Interviewer: How does a nanobody grip a mostly helical surface where exposed hydrophobic side chains lie among acidic ones? The target is an ATP-cone domain-containing protein.

Target sequence: MTLVVKRKGRKEAFDEKKLYASIFAACQECGLENEKSEHISEKIVHELNAHLKDRHEVNSTEIFGFVIEKLARLNEAVAFMYETHRDLVRS

Starting nanobody: QVQLVESGGGLVQAGASLRLSCAASGSIDDSSIVLIGWYRQAPGKQRELVAAINVRRRRTNYADSVKGRFTISRDRAKNMVYLQMNSLKPEDTAVYYCNFQFKDGDRKYESWGQGTQVTVSS

Backbone model:
Amino acid sequence: MTLVVKRKGRKEAFDEKKLYASIFAACQECGLENEKSEHISEKIVHELNAHLKDRHEVNSTEIFGFVIEKLARLNEAVAFMYETHRDLVRS
Amino acid sequence: QVQLVESGGGLVQAGASLRLSCAASGSIDDSSIVLIGWYRQAPGKQRELVAAINVRRRRTNYADSVKGRFTISRDRAKNMVYLQMNSLKPEDTAVYYCNFQFKDGDRKYESWGQGTQVTVSS
């Protein structure tokens, strides 16, 4: 199981369901239909899992950058909203 | 706390231009603003993002369907937000809403206007 290293060194398990939900919410806000929203969310989670294969630890900033880059290639507005949602929840 | 009032909507023919305005009033802490956006909702459809500014990152984004035709802008001193809509199409018919989203420490909140109707006839 890959551990996510937060900025202050705290480690927690990677929560792919939370990632999926965050991407899906961004898609819905951009007006995408449920089927397309599911497709994008599944694709990004799948690609991230492949990227993290054999990784024991990963910085949260690496995950965030990976997701933004991949989303932007699929839909720029979704990437924008995903980034903005993260800004609203980060302290 | 923060009140938003949209104006500038109306009935126009395809190809016309409109400029929507959003007046923000009340207790506005500019440092707490994260997103300023225009959304629209047509009857029977989900509300969708049209144009937005991520204030902290100084980035603007548009829905694909409006890129090149619509421009969001802000007059910070007057607490006004605008949506310039050019080359309007019947598909742009909707109620348009202004939205501000704020974060102050761990608190997040948002304000919505009442909306302004834009109707584009063919």

Designer: It has to cover the greasy parts without stranding the charges. In the starting model, binder CDR residues lie against target Phe80 and Leu88 and pair with Glu83 and Asp87, while the framework meets Glu29 and Glu76. Numbering is sequential along each chain, with no antibody scheme. All structures and binding effects here are computed, not measured. Each variant is compared with the parent, the best design so far.

Interviewer: What does Val34→Ser + Asp106→Leu do to predicted affinity?

Designer: It reduces it. In CDR1, Val34 rests on target Leu88, which serine only grazes, and binder Gln101 also loses that leucine. In CDR3, Asp106 brushes target Ser91, while leucine finds no steady partner. Poorer cover of Leu88 is a plausible cause, though the edits are not separated.

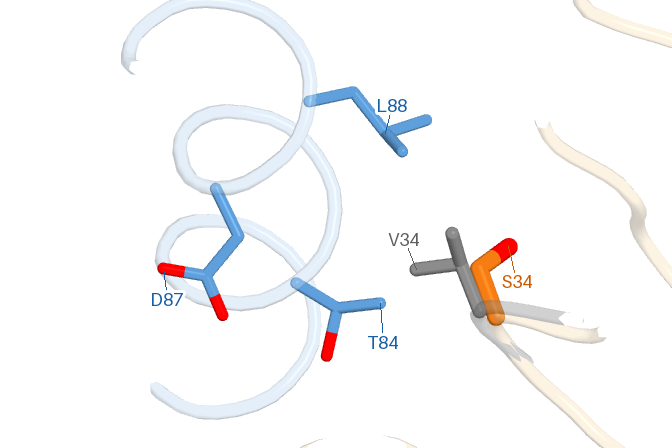
Val34→Ser near target Thr84, Asp87 and Leu88, with the old side chain gray, the new one orange and target residues blue. In every panel, a dashed line is a polar contact in that particular model; a bond that most other predictions lack is treated as absent in the text.

Interviewer: Might the Lys108→Pro variant be expected to bind more poorly?

Designer: No, binding should be similar. This CDR3 lysine skims target Leu88 and Val89. Proline sits more closely against Leu88, but without evident benefit, so the parent stays.

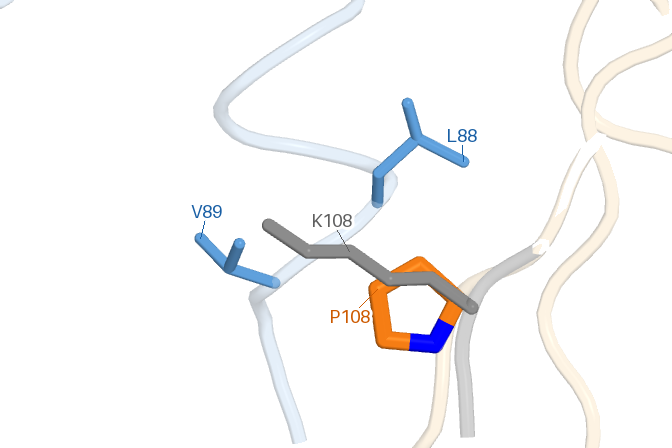
Lys108→Pro beside target Leu88 and Val89.

Interviewer: True or false: Ala52→Asp + Arg57→Gly weakens predicted binding.

Designer: True, severely, and the variant has no reliable modelled position on the target. In the parent's CDR2, Ala52 touches target Phe80, and Arg57 forms salt bridges with Glu83 and Asp87. The edits put a carboxylate by an aromatic ring and remove a positive charge from an acidic patch. Either could hurt.

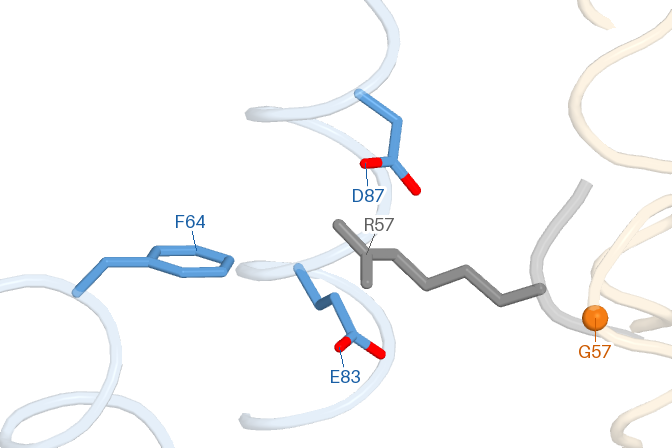
Arg57→Gly, with the variant laid onto the parent's pose, near target Phe64, Glu83 and Asp87.

Interviewer: Does Asn61→Ile loosen the modelled hold on the target?

Designer: No, the predicted hold becomes firmer. Asn61, in CDR2, touches only target Phe80. Isoleucine also reaches Glu76 and Ala77, and binder Arg59 settles against Phe80. Broader coverage of this helix probably explains the gain, and this variant becomes the parent.

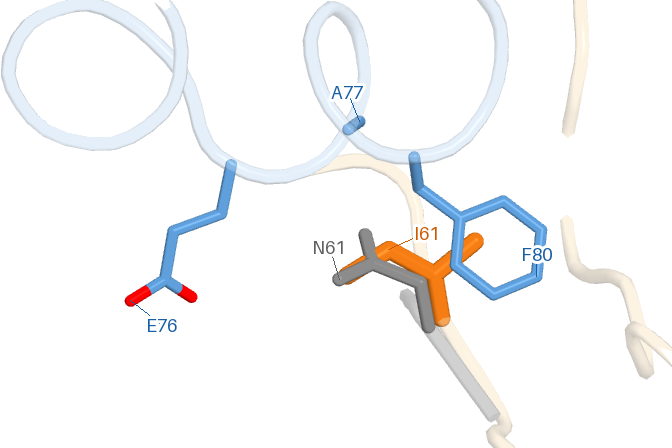
Asn61→Ile against target Glu76, Ala77 and Phe80.

Interviewer: Would Ile61→Phe be worth keeping?

Designer: No, predicted binding declines. Phenylalanine touches the same three target residues, but binder Leu49 loses its backbone hydrogen bond to target Glu29, and Tyr39 exchanges its contacts there for a bond to that residue's backbone. Binder Asp64 also nears the like-charged target Glu76. The bulky ring seems to shift the whole fit.

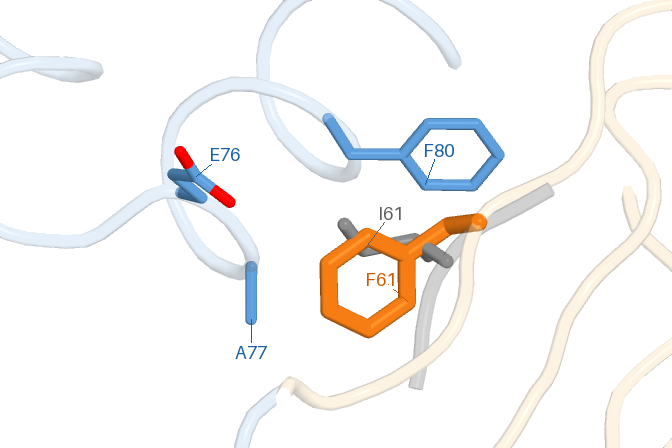
Ile61→Phe against target Glu76, Ala77 and Phe80.

Interviewer: How does Lys103→Leu affect computed affinity?

Designer: It leaves it about the same. This CDR3 lysine lies against target Leu88 and Arg90 and hydrogen-bonds to their backbones. Leucine keeps only the Leu88 contact, suggesting those bonds are dispensable. The parent stays.

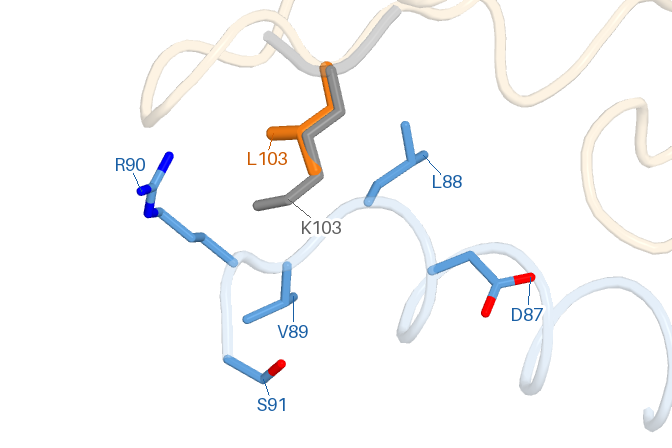
Lys103→Leu beside target residues Asp87 through Ser91.

Interviewer: Should we expect poorer binding from Ile53→Asp?

Designer: No, it should be similar, so the edit is not kept. Both side chains at this CDR2 position only graze target Phe80, which probably explains why such a different chemistry is tolerated.

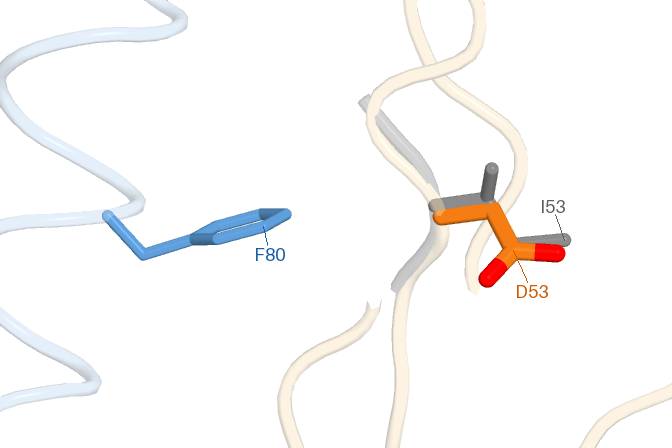
Ile53→Asp near target Phe80.

Interviewer: True or false: Arg57→Tyr makes a weaker binder in the model.

Designer: False; predicted binding barely shifts, and arginine stays. Tyrosine gives up the salt bridges to target Glu83 and Asp87 and only brushes Glu83. However, it removes a positive charge near target Arg90, and binder Leu49 gains a backbone hydrogen bond to target Cys30. These effects may cancel.

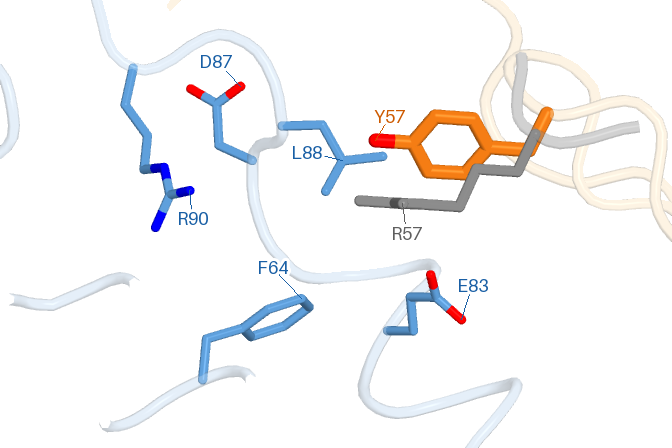
Arg57→Tyr near target Glu83, Asp87 and Arg90.

Interviewer: Does Gln101→Lys reduce the predicted grip?

Designer: No, it tightens it. This CDR3 glutamine lies against target Leu88. Lysine keeps that contact and adds a salt bridge to Glu29, so its hydrocarbon stem and charged tip both appear useful. Binder Leu35 also gains contact with target Phe80, and Gln46 bonds to the backbone of target Gln28. This is the new parent.

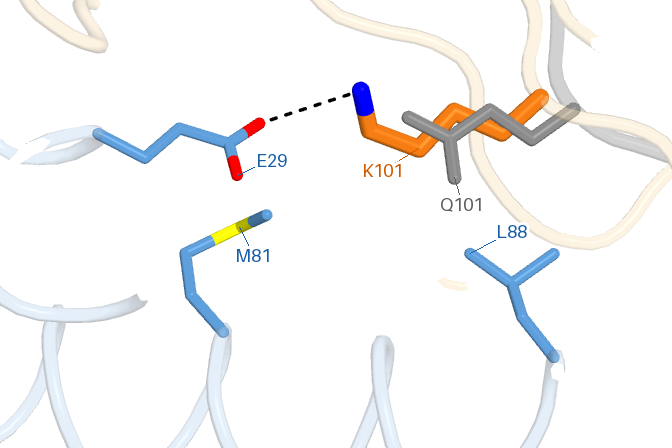
Lys replacing Gln101 among target Glu29, Met81 and Leu88.

Interviewer: If Lys101→His were adopted, would it help?

Designer: No, binding is expected to fall. Histidine still touches target Leu88 but loses the Glu29 salt bridge, as suits a shorter, mostly uncharged side chain. Binder Leu35 also slips off target Phe80 and Met81.

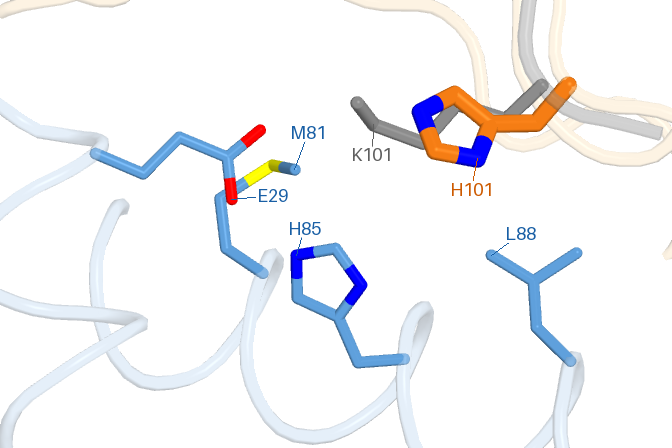
Lys101→His among target Glu29, Met81 and Leu88.

Interviewer: What does Arg57→Trp do to modelled affinity?

Designer: It lowers it. Tryptophan lies against target Glu83 and Asp87 without pairing with their charges. Binder Ala52 loses target Phe80, and Asn54 loses its hydrogen bond to Asp87. Since tyrosine is tolerated, lost charge alone is an unlikely explanation; the larger ring may disturb its CDR2 neighbors.

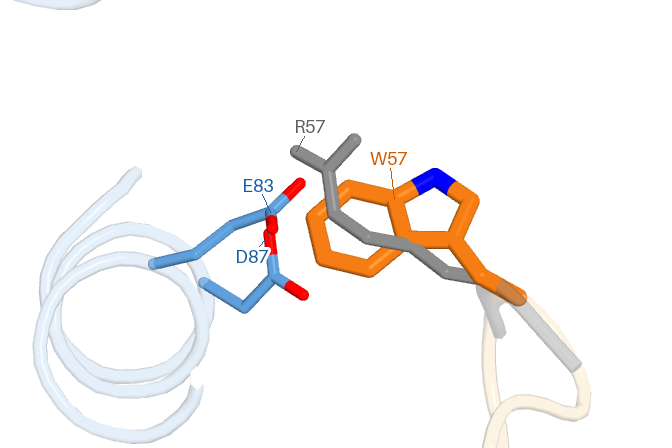
Arg57→Trp beside target Glu83 and Asp87.

Interviewer: Might Arg59→Leu + Ile61→Phe be expected to bind more poorly?

Designer: Yes, much poorer binding is expected. Arg59, in CDR2, covers target Phe80 and pairs with Glu83, whereas leucine hardly reaches Phe80 and cannot pair. With Phe61, binder Asp64 again approaches target Glu76, and framework bonds to Gln28, Glu29 and Leu32 disappear. Phe61 is already unfavorable in an earlier parent, so leucine's share is uncertain.

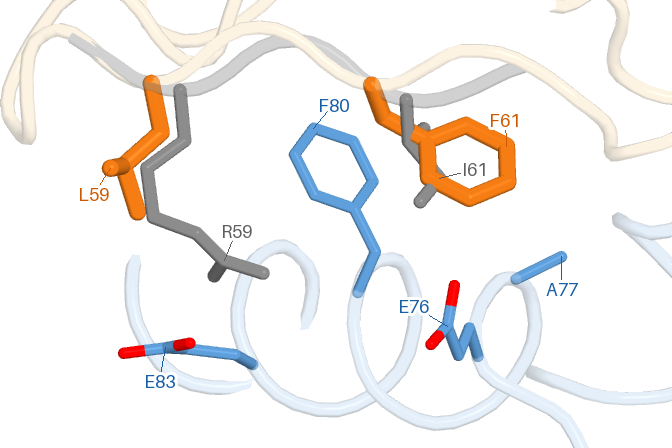
Arg59→Leu + Ile61→Phe near target Glu76, Ala77, Phe80 and Glu83.

Interviewer: True or false: Ile53→Thr + Lys103→Val weakens computed binding.

Designer: False; it hardly moves, and neither edit is kept. Threonine, like isoleucine, only skims target Phe80. Valine drops lysine's bonds to the target backbone but still touches Leu88, echoing leucine at this position.

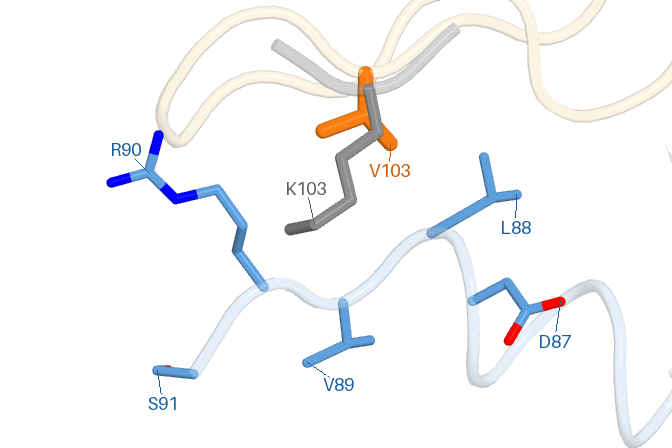
Lys103→Val beside target residues Asp87 through Ser91.

Interviewer: Does Arg59→Tyr loosen the hold in the model?

Designer: No, the predicted hold is essentially unaffected, and the parent stays. Tyrosine keeps contact with target Phe80 and replaces the Glu83 salt bridge with packing and a hydrogen bond, although binder Asn54 loses its bonds to target Thr84 and Asp87. A neutral side chain can apparently serve if it reaches both partners.

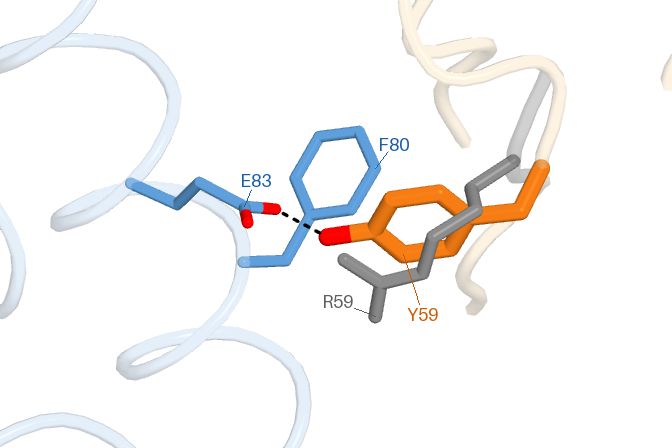
Arg59→Tyr against target Phe80 and Glu83.

Interviewer: Would Lys101→Arg be worth adopting?

Designer: Not especially; predicted binding barely changes. Arginine preserves both the salt bridge to target Glu29 and the Leu88 contact, supporting the idea that length and positive charge matter here. Lysine stays.

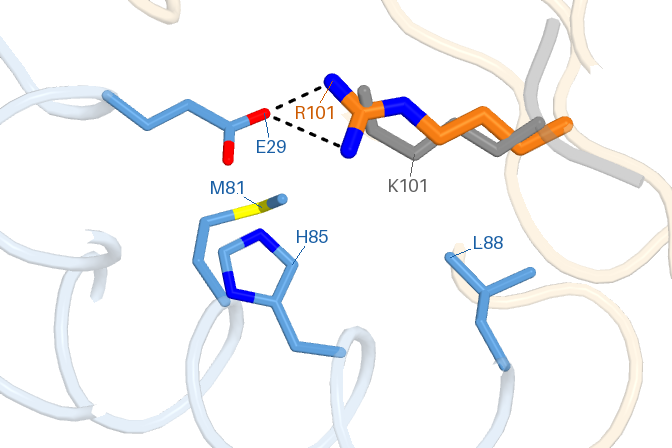
Lys101→Arg among target Glu29, Met81 and Leu88.

Interviewer: What is the predicted effect of Arg59→Lys + Ile61→Gln on affinity?

Designer: It raises it, and both edits carry forward. Lysine keeps arginine's contacts with target Phe80 and Glu83, and glutamine keeps isoleucine's with Glu76, Ala77 and Phe80. Binder Arg57 gains packing against target Asp87, while Leu35 loses Met81. Such similar contacts do not explain the gain, and neither edit can be credited alone. Evidently position 61 need not be hydrophobic.

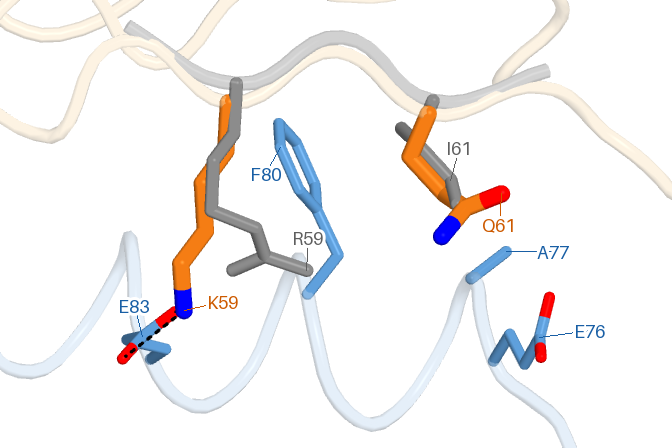
Arg59→Lys + Ile61→Gln near target Glu76, Ala77, Phe80 and Glu83.

Interviewer: Should Gln61→Lys + Lys103→Ile be expected to bind more poorly?

Designer: Yes, far poorer binding is predicted. Lys61 gains a salt bridge to target Glu76 but no longer packs against it or Ala77, and binder Lys59 leaves Phe80. Ile103 keeps target Leu88 but loses the bond to Arg90's backbone. Because leucine and valine are tolerated at 103, suspicion falls on Lys61, though it is not tested alone.

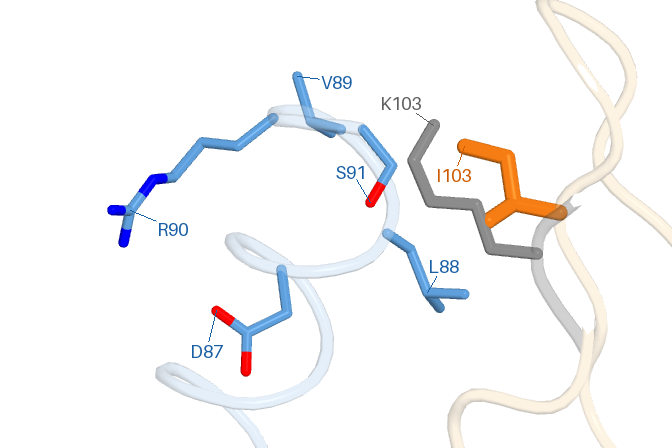
Lys103→Ile beside target residues Asp87 through Ser91.

Interviewer: Which design comes out best overall?

Designer: The one carrying Arg59→Lys + Asn61→Gln + Gln101→Lys relative to the start. It is predicted to bind far better, with a confidently modelled interface.

Final sequence: QVQLVESGGGLVQAGASLRLSCAASGSIDDSSIVLIGWYRQAPGKQRELVAAINVRRRKTQYADSVKGRFTISRDRAKNMVYLQMNSLKPEDTAVYYCNFKFKDGDRKYESWGQGTQVTVSS

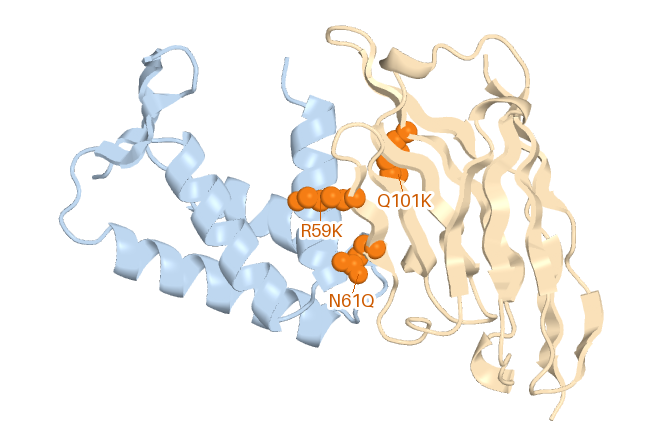
The final complex, with the target pale blue, the binder pale orange and side chains that differ from the start as orange spheres.

Interviewer: So what does this target want from a binder?

Designer: The predictions favor covering its hydrophobic residues with side chains that can also satisfy the neighboring acids. At binder position 101, that means lysine or arginine, spanning target Leu88 and Glu29. At 59, lysine, arginine or tyrosine links Phe80 with Glu83. At 61, medium-sized, uncharged isoleucine or glutamine lies across Glu76, Ala77 and Phe80.

Around these, the best model retains binder Val34 on target Leu88, Leu35 and Ala52 on Phe80, Arg57 between Glu83 and Asp87, and framework Tyr39 and Leu49 at Glu29. Binder positions 53, 103 and 108 look more forgiving.

The predictions disfavor phenylalanine at 61, tryptophan at 57 and histidine at 101. Paired edits also suggest caution with serine at 34, aspartate at 52, glycine at 57, leucine at 59 and lysine at 61. A new salt bridge looks most useful when the packing around it survives.